# Designing a minibinder against Plakobranchidae profilin

The target was profilin from Plakobranchidae.

Target sequence: MAPDKSKSRTNSTQSSTSSCDNKWEVYTQTLIEKGAVSGFGVYSNTHYHKWTSTLGFRVKPEELRVIISGFEDELPLRVEGIWINNTIYTFTRMGLNRRVMVGRNTASGAGCVLYLCRTCLLVATCEAQQSSLCFTTIERLGDVLTARDF

Starting binder sequence: QLSRHVAQAYILAFAYFGPGMEPDSEEFKEFMKFFDKFIENIKDKEGETMSEEEGMEEFEKFMEAYNAYKKQ

Modelled complex:
């Protein structure tokens, strides 16, 4: 008789199946606690899979596709705006040799910062008073990832 | 190919430690060197097959080690 057994995954009835996923997002949530962003997420460029995000932050795949295409040709974004989770931001500028895109919701003063890496897109939103720290934080993170071939 | 888990680890480490450090500071550079060594060790052991749970466990070990290092 094999005493077995093992590491069976059958112990799942007592453990949360999403506890690991919660920890990824809990650590990411620290960016909000530090006052850098009001929302943040990271998505793969090709299939738009979410790598991580702050809790409750969502971006639609069609929004991601249009944003990523806008790094090649920003005209549609200048005309239609940058849409993030059904919130519109006026396209303000493209910077850092076309790696960073910035938008502003003129009604609320909220901002967005989008950083395009080779394999993923960083998406951040902020309140008006957070805009400088948000831009700096996202630029630094994007540079870290880019320097490491992401 | 660098794995998604390696990217997630850099993002989490930056999210937790990075915003409190000045850009281009010696503190930030030392942190990134410390973390880069951690990542290289993970890539040598696990490659691209590390599970989400294993990745988080390794990240938490890093956090404990770095916090202990800072306290010295």
């Amino acid at each position: 008789m094999a005493p077995d057994k093992s590491k069976s995954r059958t112990n799942s009835t007592q453990s949360s199946t999403s506890s690991c996923d919660n920890k990824w997002e809990v650590y990411t949530q620290t960016l909000i606690e530090k006052g850098a962003v009001s929302g943040f997420g990271v998505y793969s460029n090709t299939h738009y899979h979410k790598w991580t995000s702050t809790l409750g932050f969502r971006v639609k795949p069609e929004e991601l596709r249009v944003i990523i295409s806008g790094f090649e040709d920003e005209l549609p974004l200048r005309v239609e705006g940058i849409w993030i989770n059904n919130t519109i931001y006026t396209f303000t500028r493209m910077g850092l040799n076309r790696r960073v895109m910035v938008g502003r919701n003129t009604a609320s003063g909220a901002g967005c910062v989008l950083y395009l890496c080779r394999t993923c897109l960083l998406v951040a939103t902020c309140e008006a008073q957070q805009s400088s720290l948000c831009f700096t934080t996202i630029e630094r993170l994007g540079d870290v990832l880019t320097a490491r071939d992401f | 190919q660098l794995s998604r888990h390696v990217a997630q680890a850099y993002i989490l480490a930056f999210a937790y430690f990075g915003p409190g450090m000045e850009p281009d500071s010696e503190e930030f550079k030392e942190f990134m060197k410390f973390f880069d060594k951690f990542i290289e060790n993970i890539k040598d052991k696990e490659g691209e097959t590390m599970s989400e749970e294993e990745g988080m466990e390794e990240f938490e070990k890093f956090m404990e080690a770095y916090n202990a290092y800072k306290k010295q």

All structures and outcomes described here were predicted by computation, and none was checked by experiment.

## Trial 1. V6E/Y10T

The double change V6E/Y10T was predicted to impair binding severely. In helix 1 of the binder, Val6 and Tyr10 had both rested against the target's Phe150, and Tyr10 also met its Arg148. Afterwards the binder could not be placed reliably on the target. A charge and a small polar side chain probably made poor partners for the phenylalanine ring, although neither change was tried alone. The starting design remained the template.

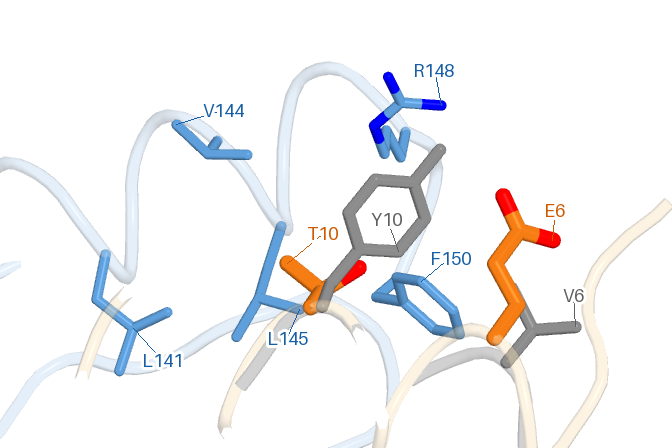
V6E/Y10T near target Leu141, Val144, Leu145, Arg148 and Phe150, with old side chains in gray, new ones in orange and target residues in blue. Only one of the repeated predictions is pictured each time, with dashes for its possible hydrogen bonds; the text goes by what most predictions agree on, which may be fewer bonds.

## Trial 2. G20D

With G20D, computed binding went up. Gly20, at the end of binder helix 1, had only grazed the target's Lys34. Aspartate lay against that lysine and formed a salt bridge with it. This pairing of opposite charges apparently outweighed a lost contact between binder Gln8 and target Trp51. The variant became the template.

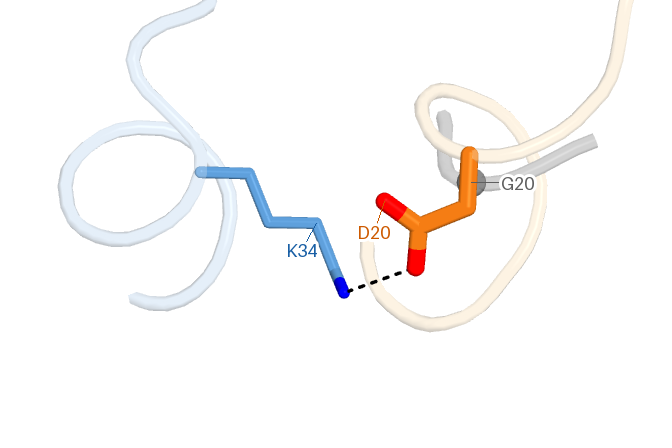
G20D beside target Lys34.

## Trial 3. G18R

G18R made the modelled interaction much weaker. The backbone of binder Gly18 had formed a hydrogen bond with the target's Arg140. The new arginine touched target Thr137 and Arg140, but lost that bond and brought like charges together, a likely source of the penalty. Binder Ile11 also parted from target Leu145, and binder Tyr16 from target Tyr27 and Thr30. The change was discarded.

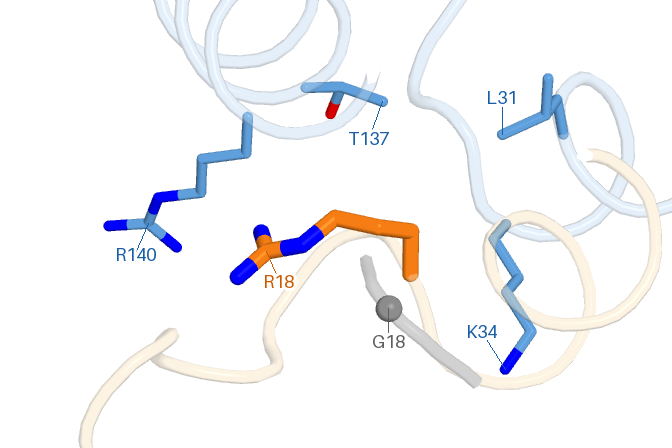
G18R with target Leu31, Lys34, Thr137 and Arg140.

## Trial 4. A15R

A15R was predicted to be highly damaging. Ala15 in binder helix 1 had set its methyl group against the target's Leu31, and with arginine there, no dependable arrangement of the complex emerged. A long, charged side chain probably could not fit this close, nonpolar contact. The template kept its alanine.

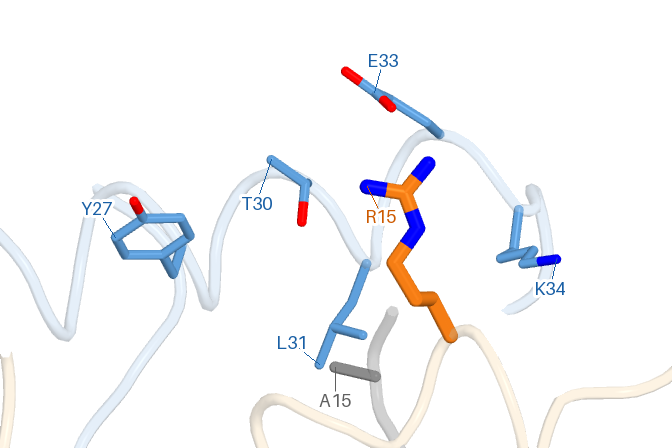
A15R with target Tyr27, Thr30, Leu31, Glu33 and Lys34.

## Trial 5. R4E/Y16Q

The R4E/Y16Q variant was predicted to bind better. Binder Arg4 had leaned on the target's Trp51; glutamate kept that contact and added hydrogen bonds to target His49 and Trp51. Further along helix 1, Tyr16 had lain against target Tyr27 and Thr30. Glutamine stayed against Tyr27 and formed hydrogen bonds to its backbone and to Thr30. Better polar pairing at either site could explain the gain, and both changes entered the template.

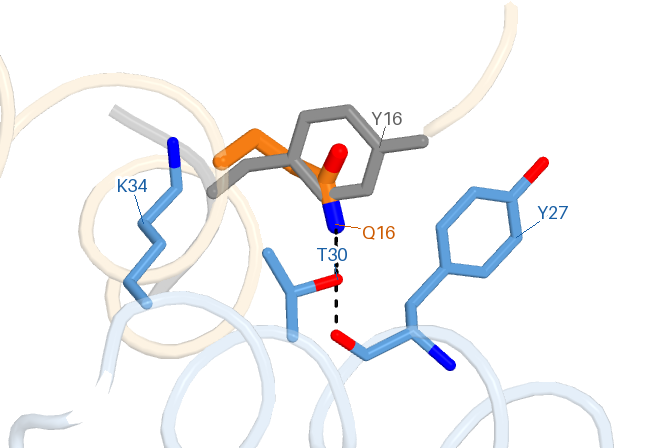
Y16Q with target Tyr27, Thr30 and Lys34.

## Trial 6. M56N

After M56N, computed binding went down. Met56 in binder helix 3 had stretched across the target's Lys23, Trp24 and Tyr27. The shorter, polar asparagine still met Lys23 and formed a hydrogen bond to Trp24, but no longer nestled against either aromatic ring. That bond seemed a poor exchange for the nonpolar contact, and methionine was retained.

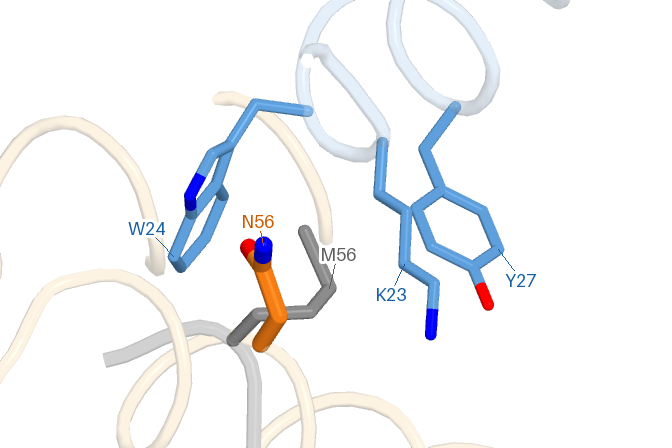
M56N with target Lys23, Trp24 and Tyr27.

## Trial 7. P19A/E57A

P19A/E57A left computed binding about the same. Binder Pro19 had rested on the target's Lys34, which alanine only brushed, while the backbone of binder Ala15 gained hydrogen bonds to target Thr30 and Lys34. These effects may have cancelled. Position 57 in helix 3 had no lasting contact with the target in either form. Neither change was carried forward.

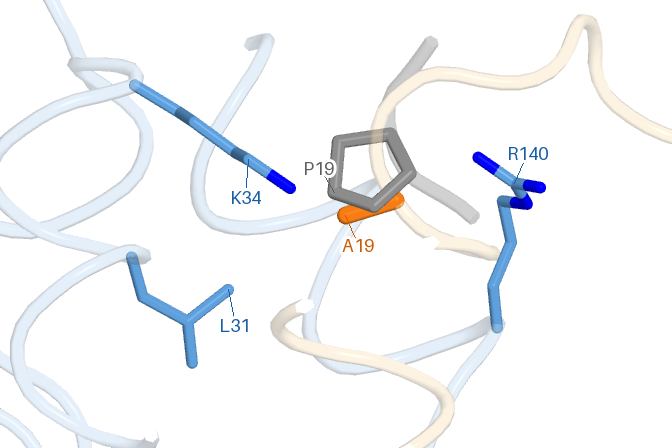
P19A with target Leu31, Lys34 and Arg140.

## Trial 8. S3E/G55L

With S3E/G55L, the modelled interaction got stronger. Binder Ser3 had scarcely reached the target's Phe150, whereas glutamate lay against it and formed a salt bridge with target Arg118. In helix 3, leucine turned the glancing contact of Gly55 with target Trp24 into a close fit. Each change plausibly used surface that a small residue had left open, but their contributions were not separated. Both joined the template.

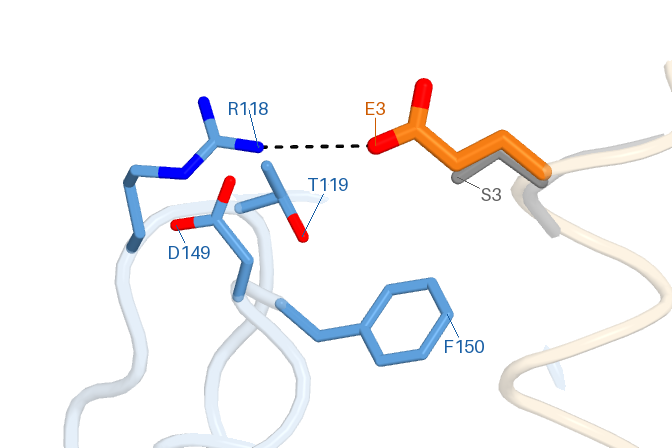
S3E with target Arg118, Thr119, Asp149 and Phe150.

## Trial 9. Q8I

Q8I was predicted to be tolerated, with no clear gain or loss. Binder Gln8 had contacted the target's Trp24 and Trp51 and formed a hydrogen bond to the Trp51 backbone. Isoleucine gave up the bond but still touched both tryptophans, suggesting that a nonpolar side chain could serve about as well here. The template kept glutamine.

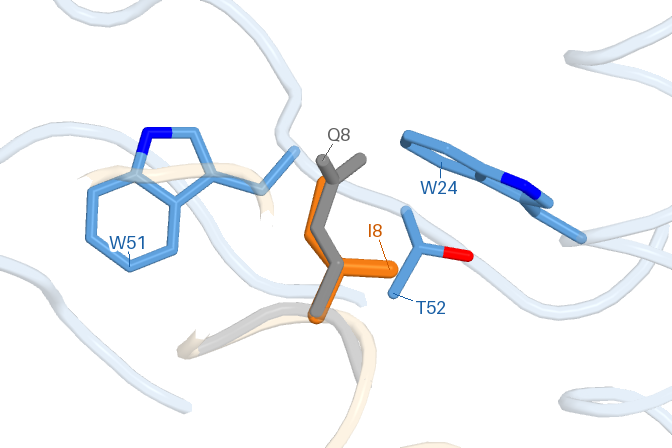
Q8I with target Trp24, Trp51 and Thr52.

## Trial 10. I11W

The I11W variant was predicted to bind far worse. Binder Ile11 had occupied a largely hydrophobic site formed by the target's Val42, Thr52, Leu141 and Leu145. Tryptophan lost Val42 and Leu145 and reached target Thr28, Leu31 and Phe40 instead. Binder Gln16 also lost its hydrogen bonds to target Tyr27 and Thr30. The bulky ring probably disturbed the seating of helix 1, and the change was dropped.

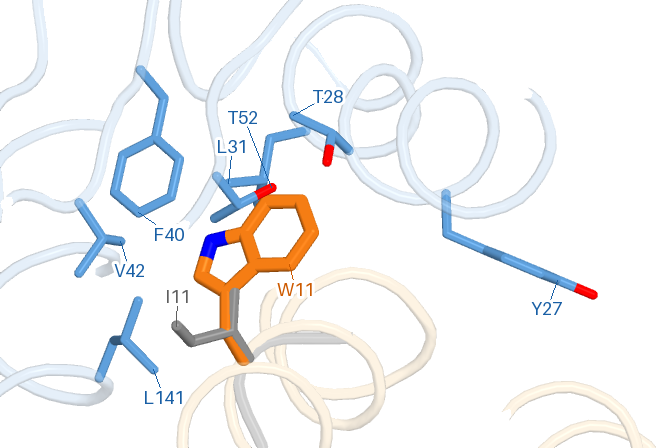
I11W with target Thr28, Leu31, Phe40, Val42, Thr52 and Leu141.

## Trial 11. M56N

M56N, now made in the template containing Leu55, was again predicted to impair binding. Asparagine touched the target's Trp24 and formed a hydrogen bond to it, but lacked methionine's contacts with target Lys23 and Tyr27. The salt bridge from binder Glu60 to target Lys23 also disappeared. As before, the short amide seemed unable to cover the same surface, so Met56 stayed.

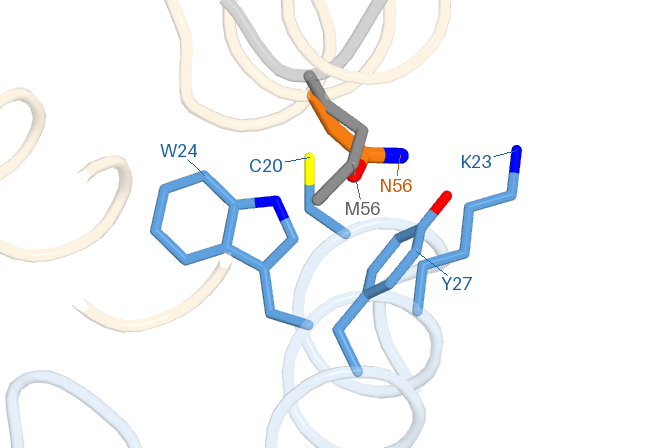
M56N with target Cys20, Lys23, Trp24 and Tyr27.

## Trial 12. Y10M/F14Y

With Y10M/F14Y, computed binding fell sharply. At binder position 10, methionine kept tyrosine's contacts with the target's Arg148 and Phe150 and added Val144 and Leu145. At position 14, tyrosine stayed against target Arg140 and Leu141 and gained a hydrogen bond to Arg140, but lost Thr137. Elsewhere, binder Gln8 parted from target Trp51, and binder Met32 from target Val144. These mixed shifts did not clearly explain so large a fall, and neither change could be blamed alone. Both were discarded.

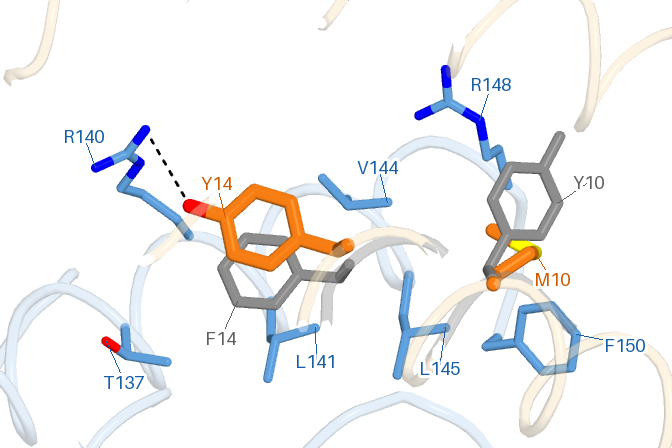
Y10M/F14Y with target Thr137, Arg140, Leu141, Val144, Leu145, Arg148 and Phe150.

## Trial 13. L12A

L12A was predicted to be advantageous. Although smaller than leucine, alanine still reached the target's Trp24 and Tyr27. Its neighbours in helix 1 gained contacts: Gln8 formed a hydrogen bond to target Trp24, Ala9 met the same ring, and Ala15 met target Thr28. Removing bulk may have let the helix settle closer, offsetting the loss of hydrogen bonds from binder Gln16 to target Tyr27 and Thr30. This variant became the template.

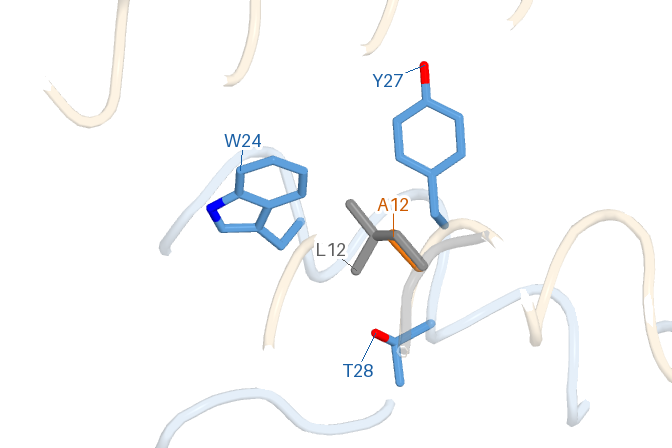
L12A with target Trp24, Tyr27 and Thr28.

## Trial 14. V6A/M56N

V6A/M56N greatly weakened the modelled interaction. Shortening binder Val6 left only a faint contact with the target's Phe150. At binder position 56, asparagine kept methionine's contact with target Lys23 but lost Trp24. Nonpolar contact thus shrank at separate sites, which may explain a larger fall than with M56N alone, though the template had also changed since those trials. Neither change was kept.

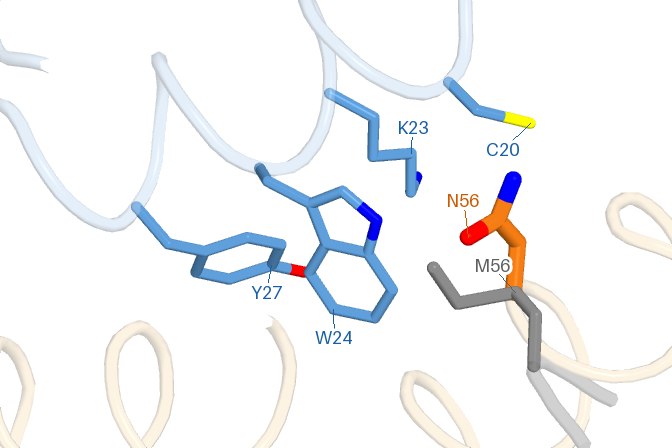
M56N beside target Cys20, Lys23, Trp24 and Tyr27.

## Trial 15. Q8R/N67E

The Q8R/N67E variant was predicted to bind about as well as the template. At binder position 8, arginine preserved the contacts with the target's Trp24 and Trp51 and the bond to the Trp51 backbone, losing the hydrogen bond to Trp24. Position 67 in helix 3 made no persistent target contact before or after. Together with Q8I, this suggested that position 8 accepted varied side chains able to reach both tryptophans. The template was unchanged.

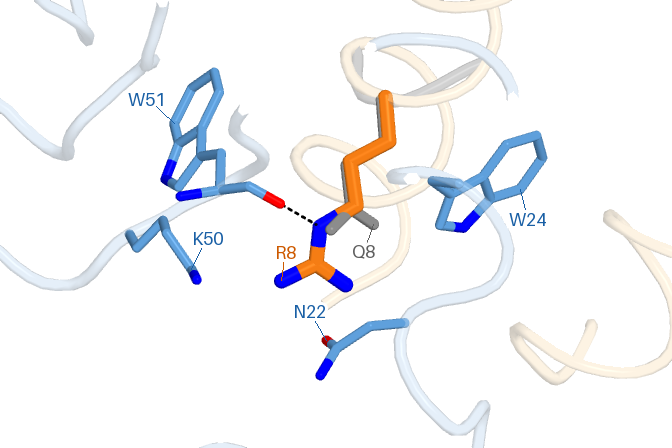
Q8R with target Asn22, Trp24, Lys50 and Trp51.

## Trial 16. D20Y/F28D

D20Y/F28D was predicted to impair binding. Tyrosine at binder position 20 still lay against the target's Lys34 but could not replace aspartate's salt bridge. In helix 2, Phe28 had only skimmed target Arg140 and Val144; aspartate formed a salt bridge with Arg140, while binder Met32 lost contact with Val144. The new ion pair apparently did not repay these losses, though either change could have been responsible. Both were rejected.

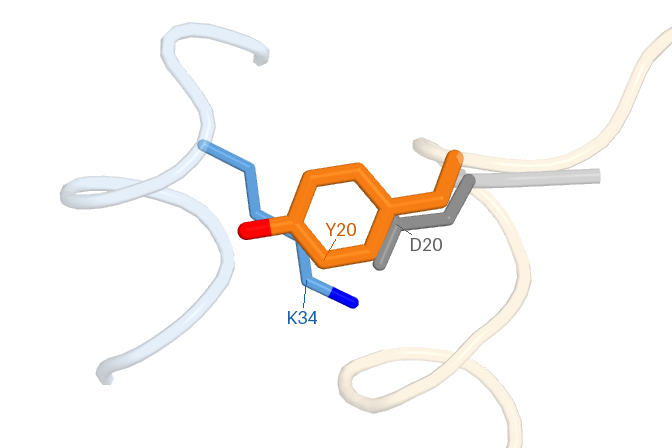
D20Y beside target Lys34.

## Trial 17. F59H

With F59H, the modelled interaction got weaker. Phe59 in binder helix 3 had touched the target's Trp24 and Tyr27, whereas histidine reached only Trp24. Binder Asp20 also fitted less closely against target Lys34. The smaller, more polar ring probably covered the aromatic patch less well, and phenylalanine was retained.

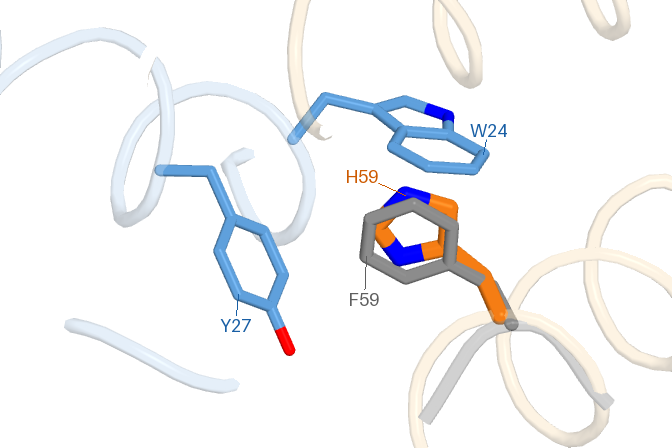
F59H with target Trp24 and Tyr27.

## The final design and the target's preferences

The best design was the template from trial 13, carrying S3E/R4E/L12A/Y16Q/G20D/G55L. It was predicted to bind far better than the starting design, and its interface was modelled with confidence.

Final binder sequence: QLEEHVAQAYIAAFAQFGPDMEPDSEEFKEFMKFFDKFIENIKDKEGETMSEEELMEEFEKFMEAYNAYKKQ

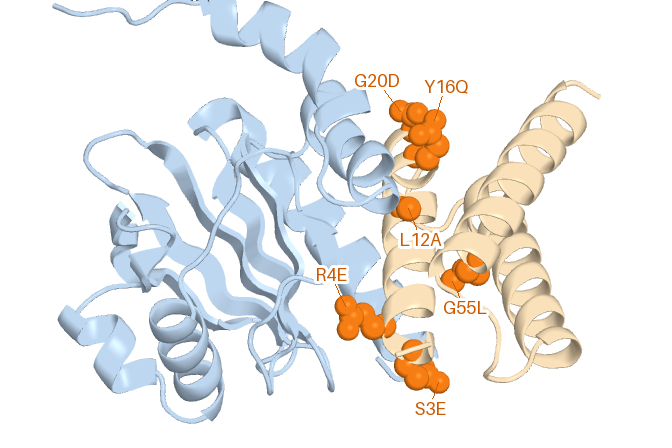
The final complex, with the target in pale blue, the binder in pale orange and side chains that differ from the start as orange spheres.

The predictions favored an interface carried mainly by binder helix 1, with side chains sized to their sites. Ile11 suited the hydrophobic site around target Val42, Leu141 and Leu145, with binder Phe14 alongside, while Val6 and Tyr10 covered target Phe150. Support for Val6, Tyr10 and Phe14 came only from paired changes. Small residues were preferred at binder positions 12, 15 and 18, whereas position 8 accepted glutamine, isoleucine or arginine. In helix 3, the hydrophobic Leu55, Met56 and Phe59 suited the patch around target Trp24 and Tyr27.

Around this core, the predictions favored complementary polar groups, most clearly binder Asp20 opposite target Lys34. Glutamates at binder positions 3 and 4 and glutamine at 16, like Leu55, arrived in favorable pairs and were never assessed singly. The models argued against arginine at 15 or 18, tryptophan at 11, and smaller, more polar replacements at 56 or 59. A new hydrogen bond or salt bridge did not ensure better computed binding when existing nonpolar contacts were lost.